The target is a rhodanese-like domain-containing protein from a Saprospiraceae bacterium: MILSCKEQKTATAPDLQNAENAPAFNTDIDIPTAKNMIAQSPKIVLLDVRTPEEIALGKIGDAVEIDITSPDFNEKVAALDKSKEYIVYCAAGGRSAKAVHMMKELGFDKTYNLKAGYTGWAKAQ

The starting binder is a nanobody, numbered sequentially along its chain: QVQLVESGGGLVQAGGSLRLSCAASGSIISINDMGWYRQAPGKQRELVAAIYSDGTTQYADSVKGRFTLSRDNAKNTVYLQMNSLKPEDTAVYYCNVIDNGGYWGQGTQVTVSS

Here is the predicted structure of the unmutated complex.
């Protein structure tokens, strides 16, 4: 006889308590989460905010490239489709966290920061 | 302006070694992502080695296994150890903060003779 499961133990970890299948927007995500999101949603856009010299050493997939240090960063980002979801990355997560914040101020509500960046991604391949 | 001073270049025969140094005032090297770049005549400047604030490193394929970037926070200095040098490594080498806003020092010349 099964006692009905504890209603609070319906996977009571904080994330499971929130009953969300996907991470909250505008938050940090790790490499496994990013891989899963890309596999489940091929329309999600990867945004590389590194310098061109860094990108010459490699990038993730077909990432859109907009250098956050460029004076035209805001103009180029403002031209992106605000209805899409974005995984934003740099080398190690710092610049891309700033980029996510700037994108939110420009009206982008569906962004994620890849915390480990390209360096983490490259090691996990 | 940020003051980054490159040194340690010179003339060396192929197969030889050089160690470049990049010294900075303050703590700029310890808190920033740092890179070594090079520019040969008629070519664009390229990133050859980077060290990020979390300690991870990246290298251009052309230098992997031969160049080693290190950081000494106590001396506020980054180094580029260059081994097994080839004539195609001949360039002016620059050190900089990765997101530097376009400011570059004089660099240090490395010339590798065959």

The site comprises the target's helical residues E53, E54, L57, R95, Y118 and T119 and its loop residues T51, T69, A91 and A92. The nanobody meets it with CDR2, CDR3 and framework residues Y37 and L47. All mutations are in the binder. Structures and outcomes are computed, not measured, with each effect obtained by comparing the scores of predicted interfaces.

## Variant 1: Y52M/Y59H

In CDR2, Y52 hydrogen-bonds to target E54 and rests against A91 and T119, while Y59 grazes target L57. The variant is far inferior to the starting design by the score, and the model cannot place it reliably. Methionine lacks both the ring and the hydroxyl of Y52, a plausible cause, though Y59H may contribute.

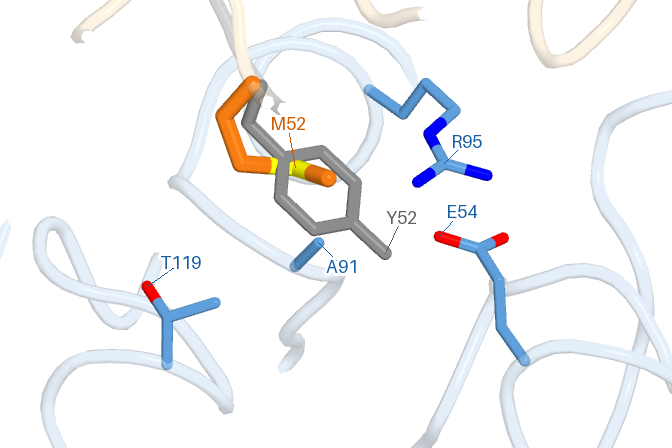
Y52M overlaid on the earlier pose, with the old side chain gray, the new one orange and target E54, A91, R95 and T119 blue. The close-ups each come from a single predicted structure, whose polar contacts are dashed; the text goes by what most predictions agree on, which may be fewer bonds.

## Variant 2: T56D/Q58E

CDR2 residue T56 lightly touches target T119 and K123, and Q58 lies against target L57 and Y118. By the model, binding becomes much less likely, with no dependable pose. Both mutations add negative charge, which may be poorly accommodated beside the leucine and aromatic ring.

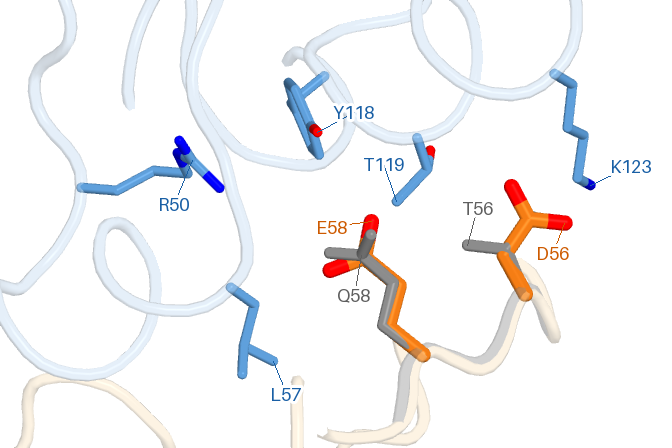
T56D/Q58E overlaid on the earlier pose, near target L57, Y118, T119 and K123.

## Variant 3: Y52W/Y59W

Tryptophan replaces both Y52, the hydrogen-bond partner of target E54, and the peripheral Y59. The result is greatly inferior by the score, and its placement is uncertain. An aromatic ring alone may not suffice at position 52, since the larger indole cannot reproduce tyrosine's hydroxyl geometry.

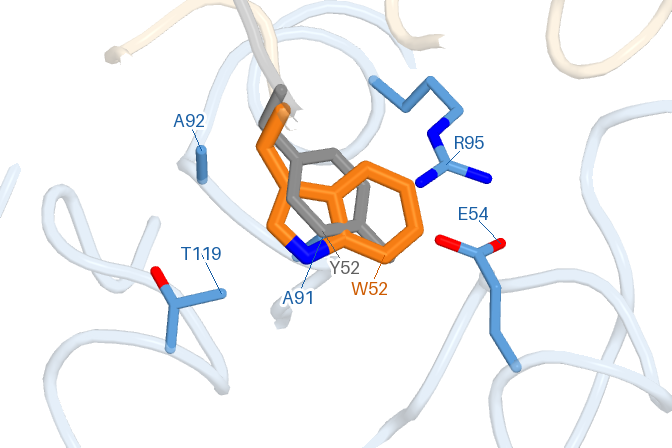
Y52W overlaid on the earlier pose, among target E54, A91, R95 and T119.

## Variant 4: I98L/D99S

In CDR3, I98 contacts target E54 and D99 contacts target T69. The model rates this variant less likely to bind. L98 still meets E54, but S99 only skims T51 and T69. Binder N100 gains packing and a backbone hydrogen bond with T69, apparently too little to offset the smaller, uncharged residue at 99 or the altered branching at 98.

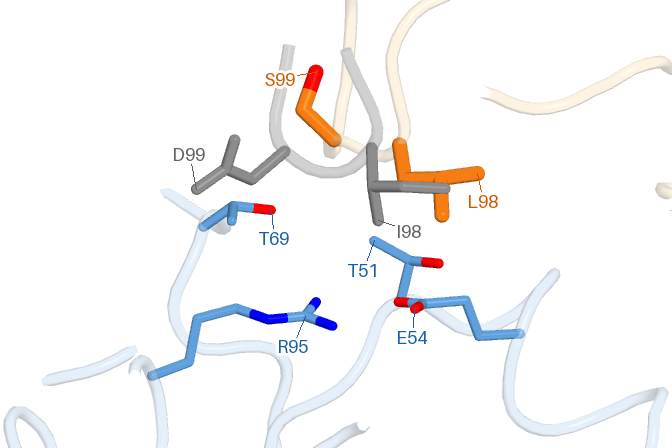
I98L/D99S with target T51, E54, T69 and R95.

## Variant 5: D54G/Q58D

Binder D54, in CDR2, brushes target A92, while Q58 sits against target L57 and Y118. By the score, the pair is markedly inferior, and no trustworthy complex emerges. Aspartate may be too short and too charged to replace glutamine, and glycine could loosen the loop.

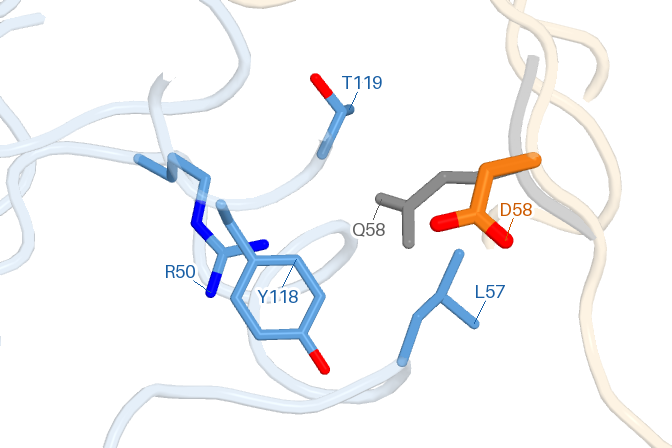
Q58D overlaid on the earlier pose, beside target L57, Y118 and T119.

## Variant 6: D54L/Q58T

The same residues, which reach target A92 and the L57–Y118 surface, now become leucine and threonine. Binding is far less likely by the model, which finds no secure orientation. Neither replacement is charged, so added charge cannot explain every loss involving position 58. Glutamine's reach may also matter.

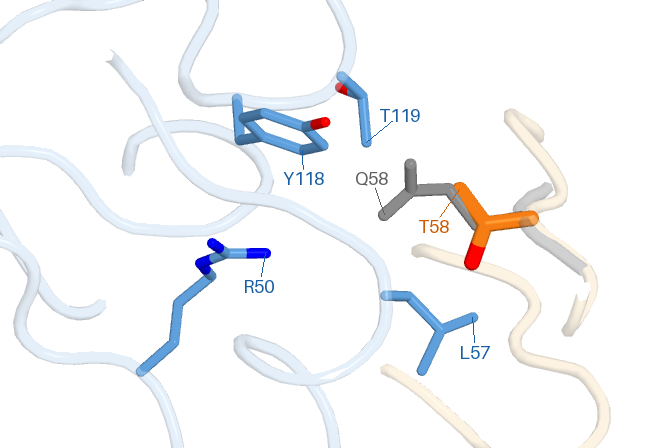
Q58T with target R50, L57, Y118 and T119.

## Variant 7: Y52Q/T56R

These mutations replace Y52, bonded to target E54, and T56, at the edge of target T119 and K123. The score places the variant far below the working design, and its pose is unresolved. Glutamine can donate a hydrogen bond but offers no ring to A91 and T119, while arginine may be repelled by K123.

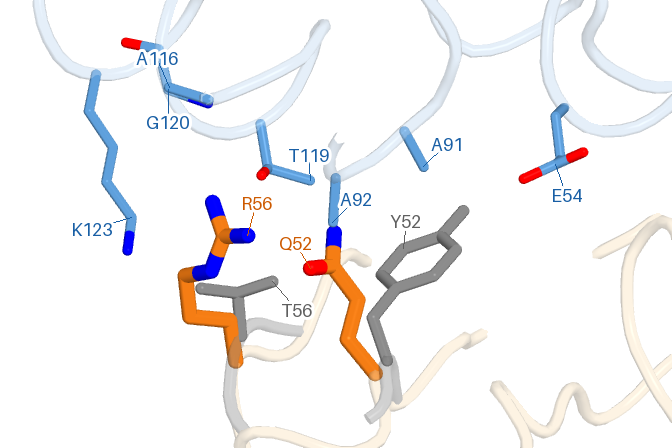
Y52Q/T56R overlaid on the earlier pose, near target E54, A91, T119 and K123.

## Variant 8: Y52H/T56L

Histidine takes over from Y52 amid target E54, A91 and T119, and leucine from T56 beside T119. The model finds binding much less likely and settles on no reliable arrangement. The shorter ring may be unable to span tyrosine's contacts, although the loss of threonine's hydroxyl is confounded with it.

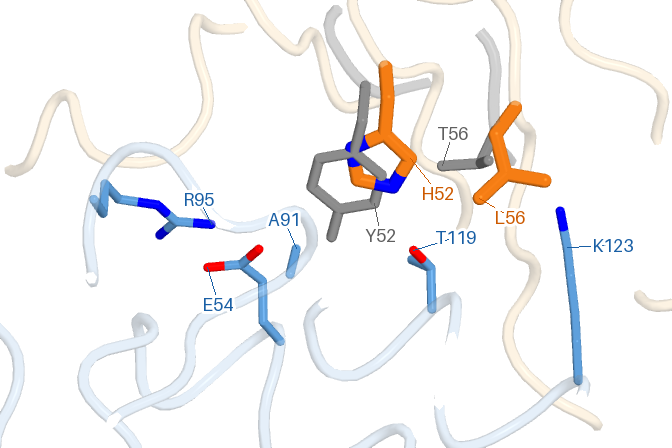
Y52H/T56L overlaid on the earlier pose, near target E54, A91, T119 and K123.

## Variant 9: D99E/G101K

In CDR3, D99 rests on target T69 and G101 makes no steady contact. This variant is superior by the score and becomes the working design. E99 lies against target R95 and forms a salt bridge with it, while K101 lightly touches target T51 and E53. Glutamate's extra methylene probably brings the carboxylate within reach of the arginine, but either mutation could account for the gain.

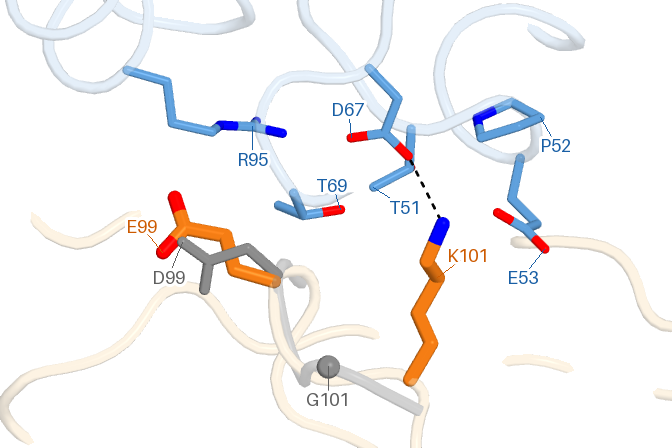
D99E/G101K with target T51, E53, T69 and R95.

## Variant 10: Q58E/E99W

In the working design, Q58 contacts target Y118 and E99 pairs with target R95. Replacing both makes binding far less likely by the model, with no credible pose. Tryptophan cannot form the salt bridge, and Q58E again puts a charge beside Y118, so both are suspect.

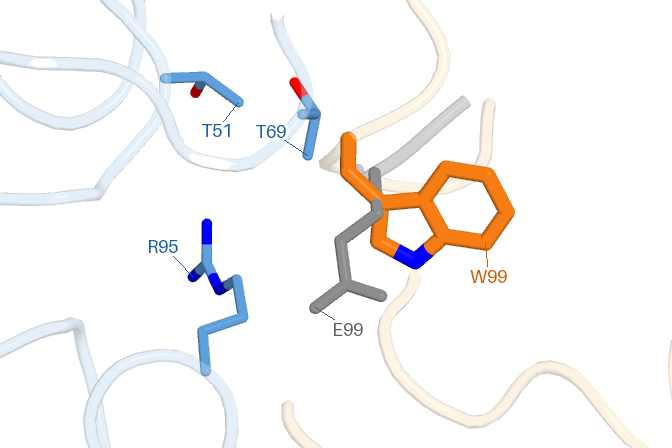
E99W overlaid on the earlier pose, near target T51, T69 and R95.

## Variant 11: Y52F/Y59V

Y52 here both hydrogen-bonds to and lies against target E54, besides meeting A91 and T119, and Y59 grazes target L57. The variant is far inferior by the score. F52 keeps the A91 and T119 contacts but loses those with E54, while V59 still grazes L57. This points to the hydroxyl of Y52 as important, although Y59V prevents a clean attribution.

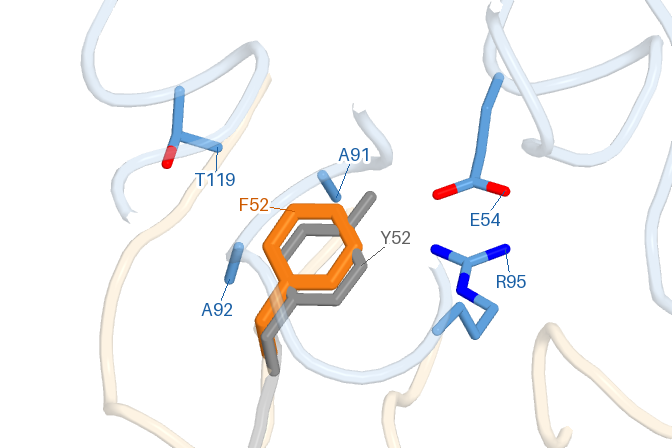
Y52F among target E54, A91, A92, R95 and T119.

## Variant 12: S53I/D54N

In CDR2, S53 has no steady target contact and D54 only brushes target A92. The model judges the variant more likely to bind, and both mutations join the working design. I53 makes no steady contact either, and N54 still brushes A92, so their own contacts do not explain the gain. Elsewhere, this design has a hydrogen bond from binder T56 to target T119 and a salt bridge from binder K101 to target E53, hinting at a subtle change in seating.

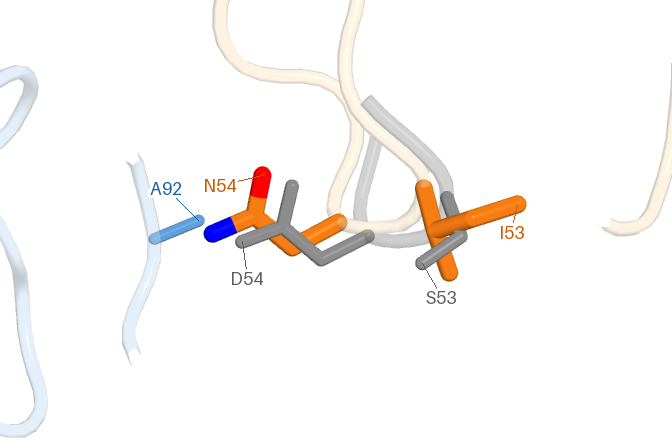
S53I/D54N beside target A92.

## Variant 13: N54D/K101G

These mutations restore the starting residues in place of N54, near target A92, and K101, paired with target E53. The outcome is inferior by the score. G101 loses the salt bridge, D54 skims A92 and T119, and binder T56 no longer hydrogen-bonds to T119. Either lost interaction could explain the decline.

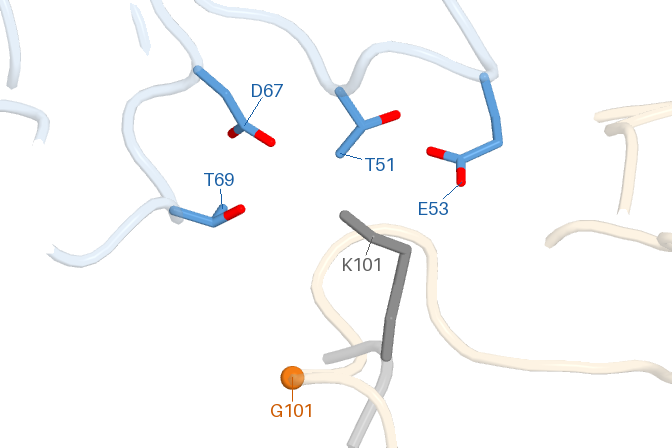
K101G with target T51, E53, D67 and T69.

## Variant 14: T56Y/E99H

T56 hydrogen-bonds to target T119, and E99 contacts target T69 and R95, forming a salt bridge with the latter. By the model, this variant is less likely to bind. Y56 lies against T119 and K123 without the hydrogen bond, and H99 retains packing without the salt bridge. Binder K101 also loses its pairing with target E53. New hydrogen bonds, from binder N54 to T119 and from binder Q58 to the backbone of target L57, seem not to compensate.

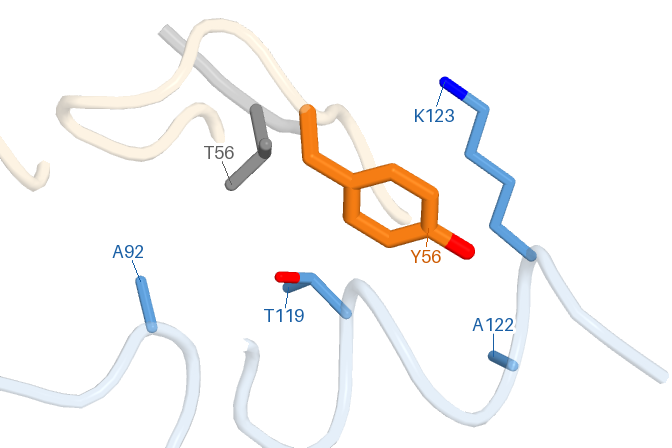
T56Y with target A92, T119, A122 and K123.

## Variant 15: Y52P/T57N

Y52 engages target E54, A91 and T119, whereas binder T57, also in CDR2, just reaches T119. The variant proves far inferior by the score and cannot be positioned with confidence. Proline removes the aromatic ring and hydroxyl and may also distort the CDR2 backbone.

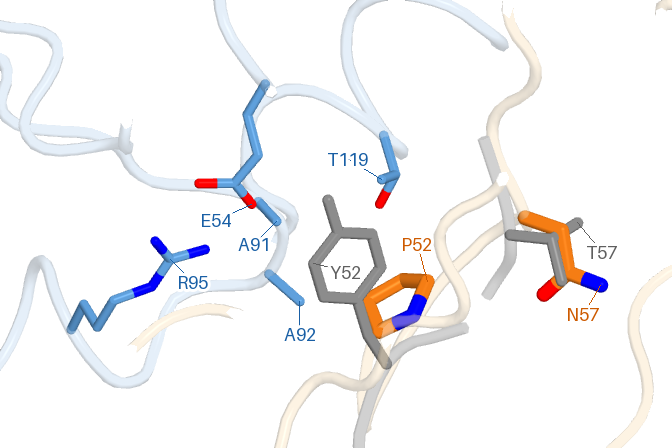
Y52P/T57N near target E54, A91, A92, R95 and T119.

## Variant 16: Y52Q/N54I

Glutamine again replaces Y52, the partner of target E54, now with isoleucine replacing N54 near target A92. Binding is much less likely by the model, and the pose is uncertain. Y52Q has now accompanied a large loss with different partners, which suggests that it is the common cause.

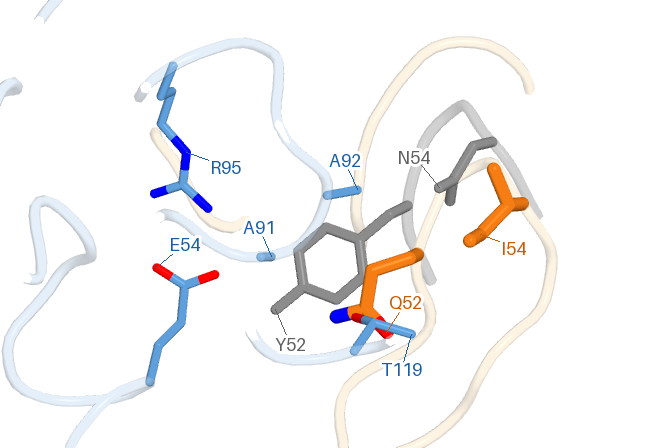
Y52Q/N54I near target E54, A91, A92, R95 and T119.

## Variant 17: D33Y/Q58S

D33, in CDR1, lies at the margin of target R95, and Q58 rests on target L57 and Y118. The score marks the variant as greatly inferior, with no well-defined complex. Serine is probably too short for that surface, while D33Y trades a potentially favorable charge near R95 for bulk.

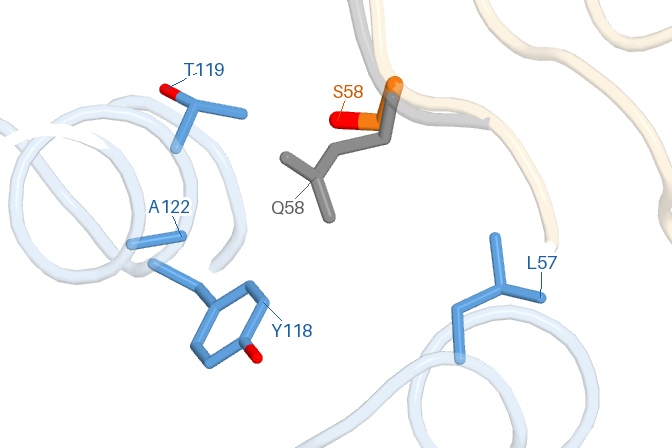
Q58S overlaid on the earlier pose, beside target L57, Y118, T119 and A122.

## What the predictions favor

The best design is variant 12, carrying S53I/D54N/D99E/G101K: QVQLVESGGGLVQAGGSLRLSCAASGSIISINDMGWYRQAPGKQRELVAAIYINGTTQYADSVKGRFTLSRDNAKNTVYLQMNSLKPEDTAVYYCNVIENKGYWGQGTQVTVSS

It is far superior to the starting design by the score, and its interface is predicted with confidence.

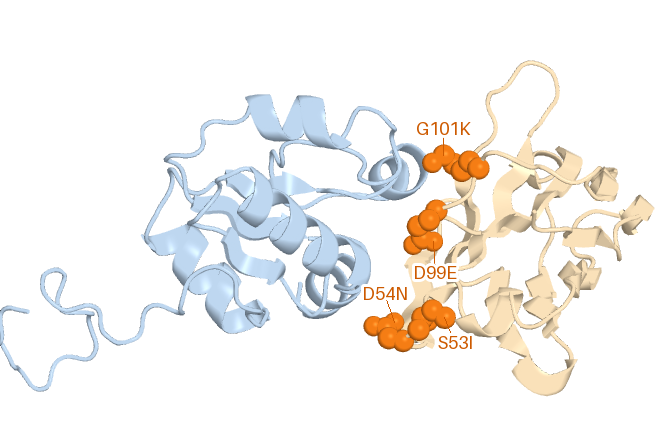
The final complex, with the target pale blue, the binder pale orange and side chains that differ from the start as orange spheres.

The predictions favor a binder that engages target E53 and E54 from several sides. Y37, L47 and I98 supply packing, and tyrosine at binder position 52 offers a hydroxyl to E54 and a ring to A91 and T119. A long, neutral glutamine at 58 suits target L57 and Y118, and a small, hydroxyl-bearing threonine at 56 suits T119. In CDR3, the model favors complementary charges, with glutamate at 99 for target R95 and lysine at 101 for target E53. Isoleucine at 53 and asparagine at 54 are favored together, for reasons that remain unclear.

Because mutations were always paired, these individual preferences are inferences. The changes most consistently disfavored are replacing Y52 and shortening or charging Q58, each of which always accompanied a large predicted loss. Removing the charge at 99 or 101 also appears best avoided.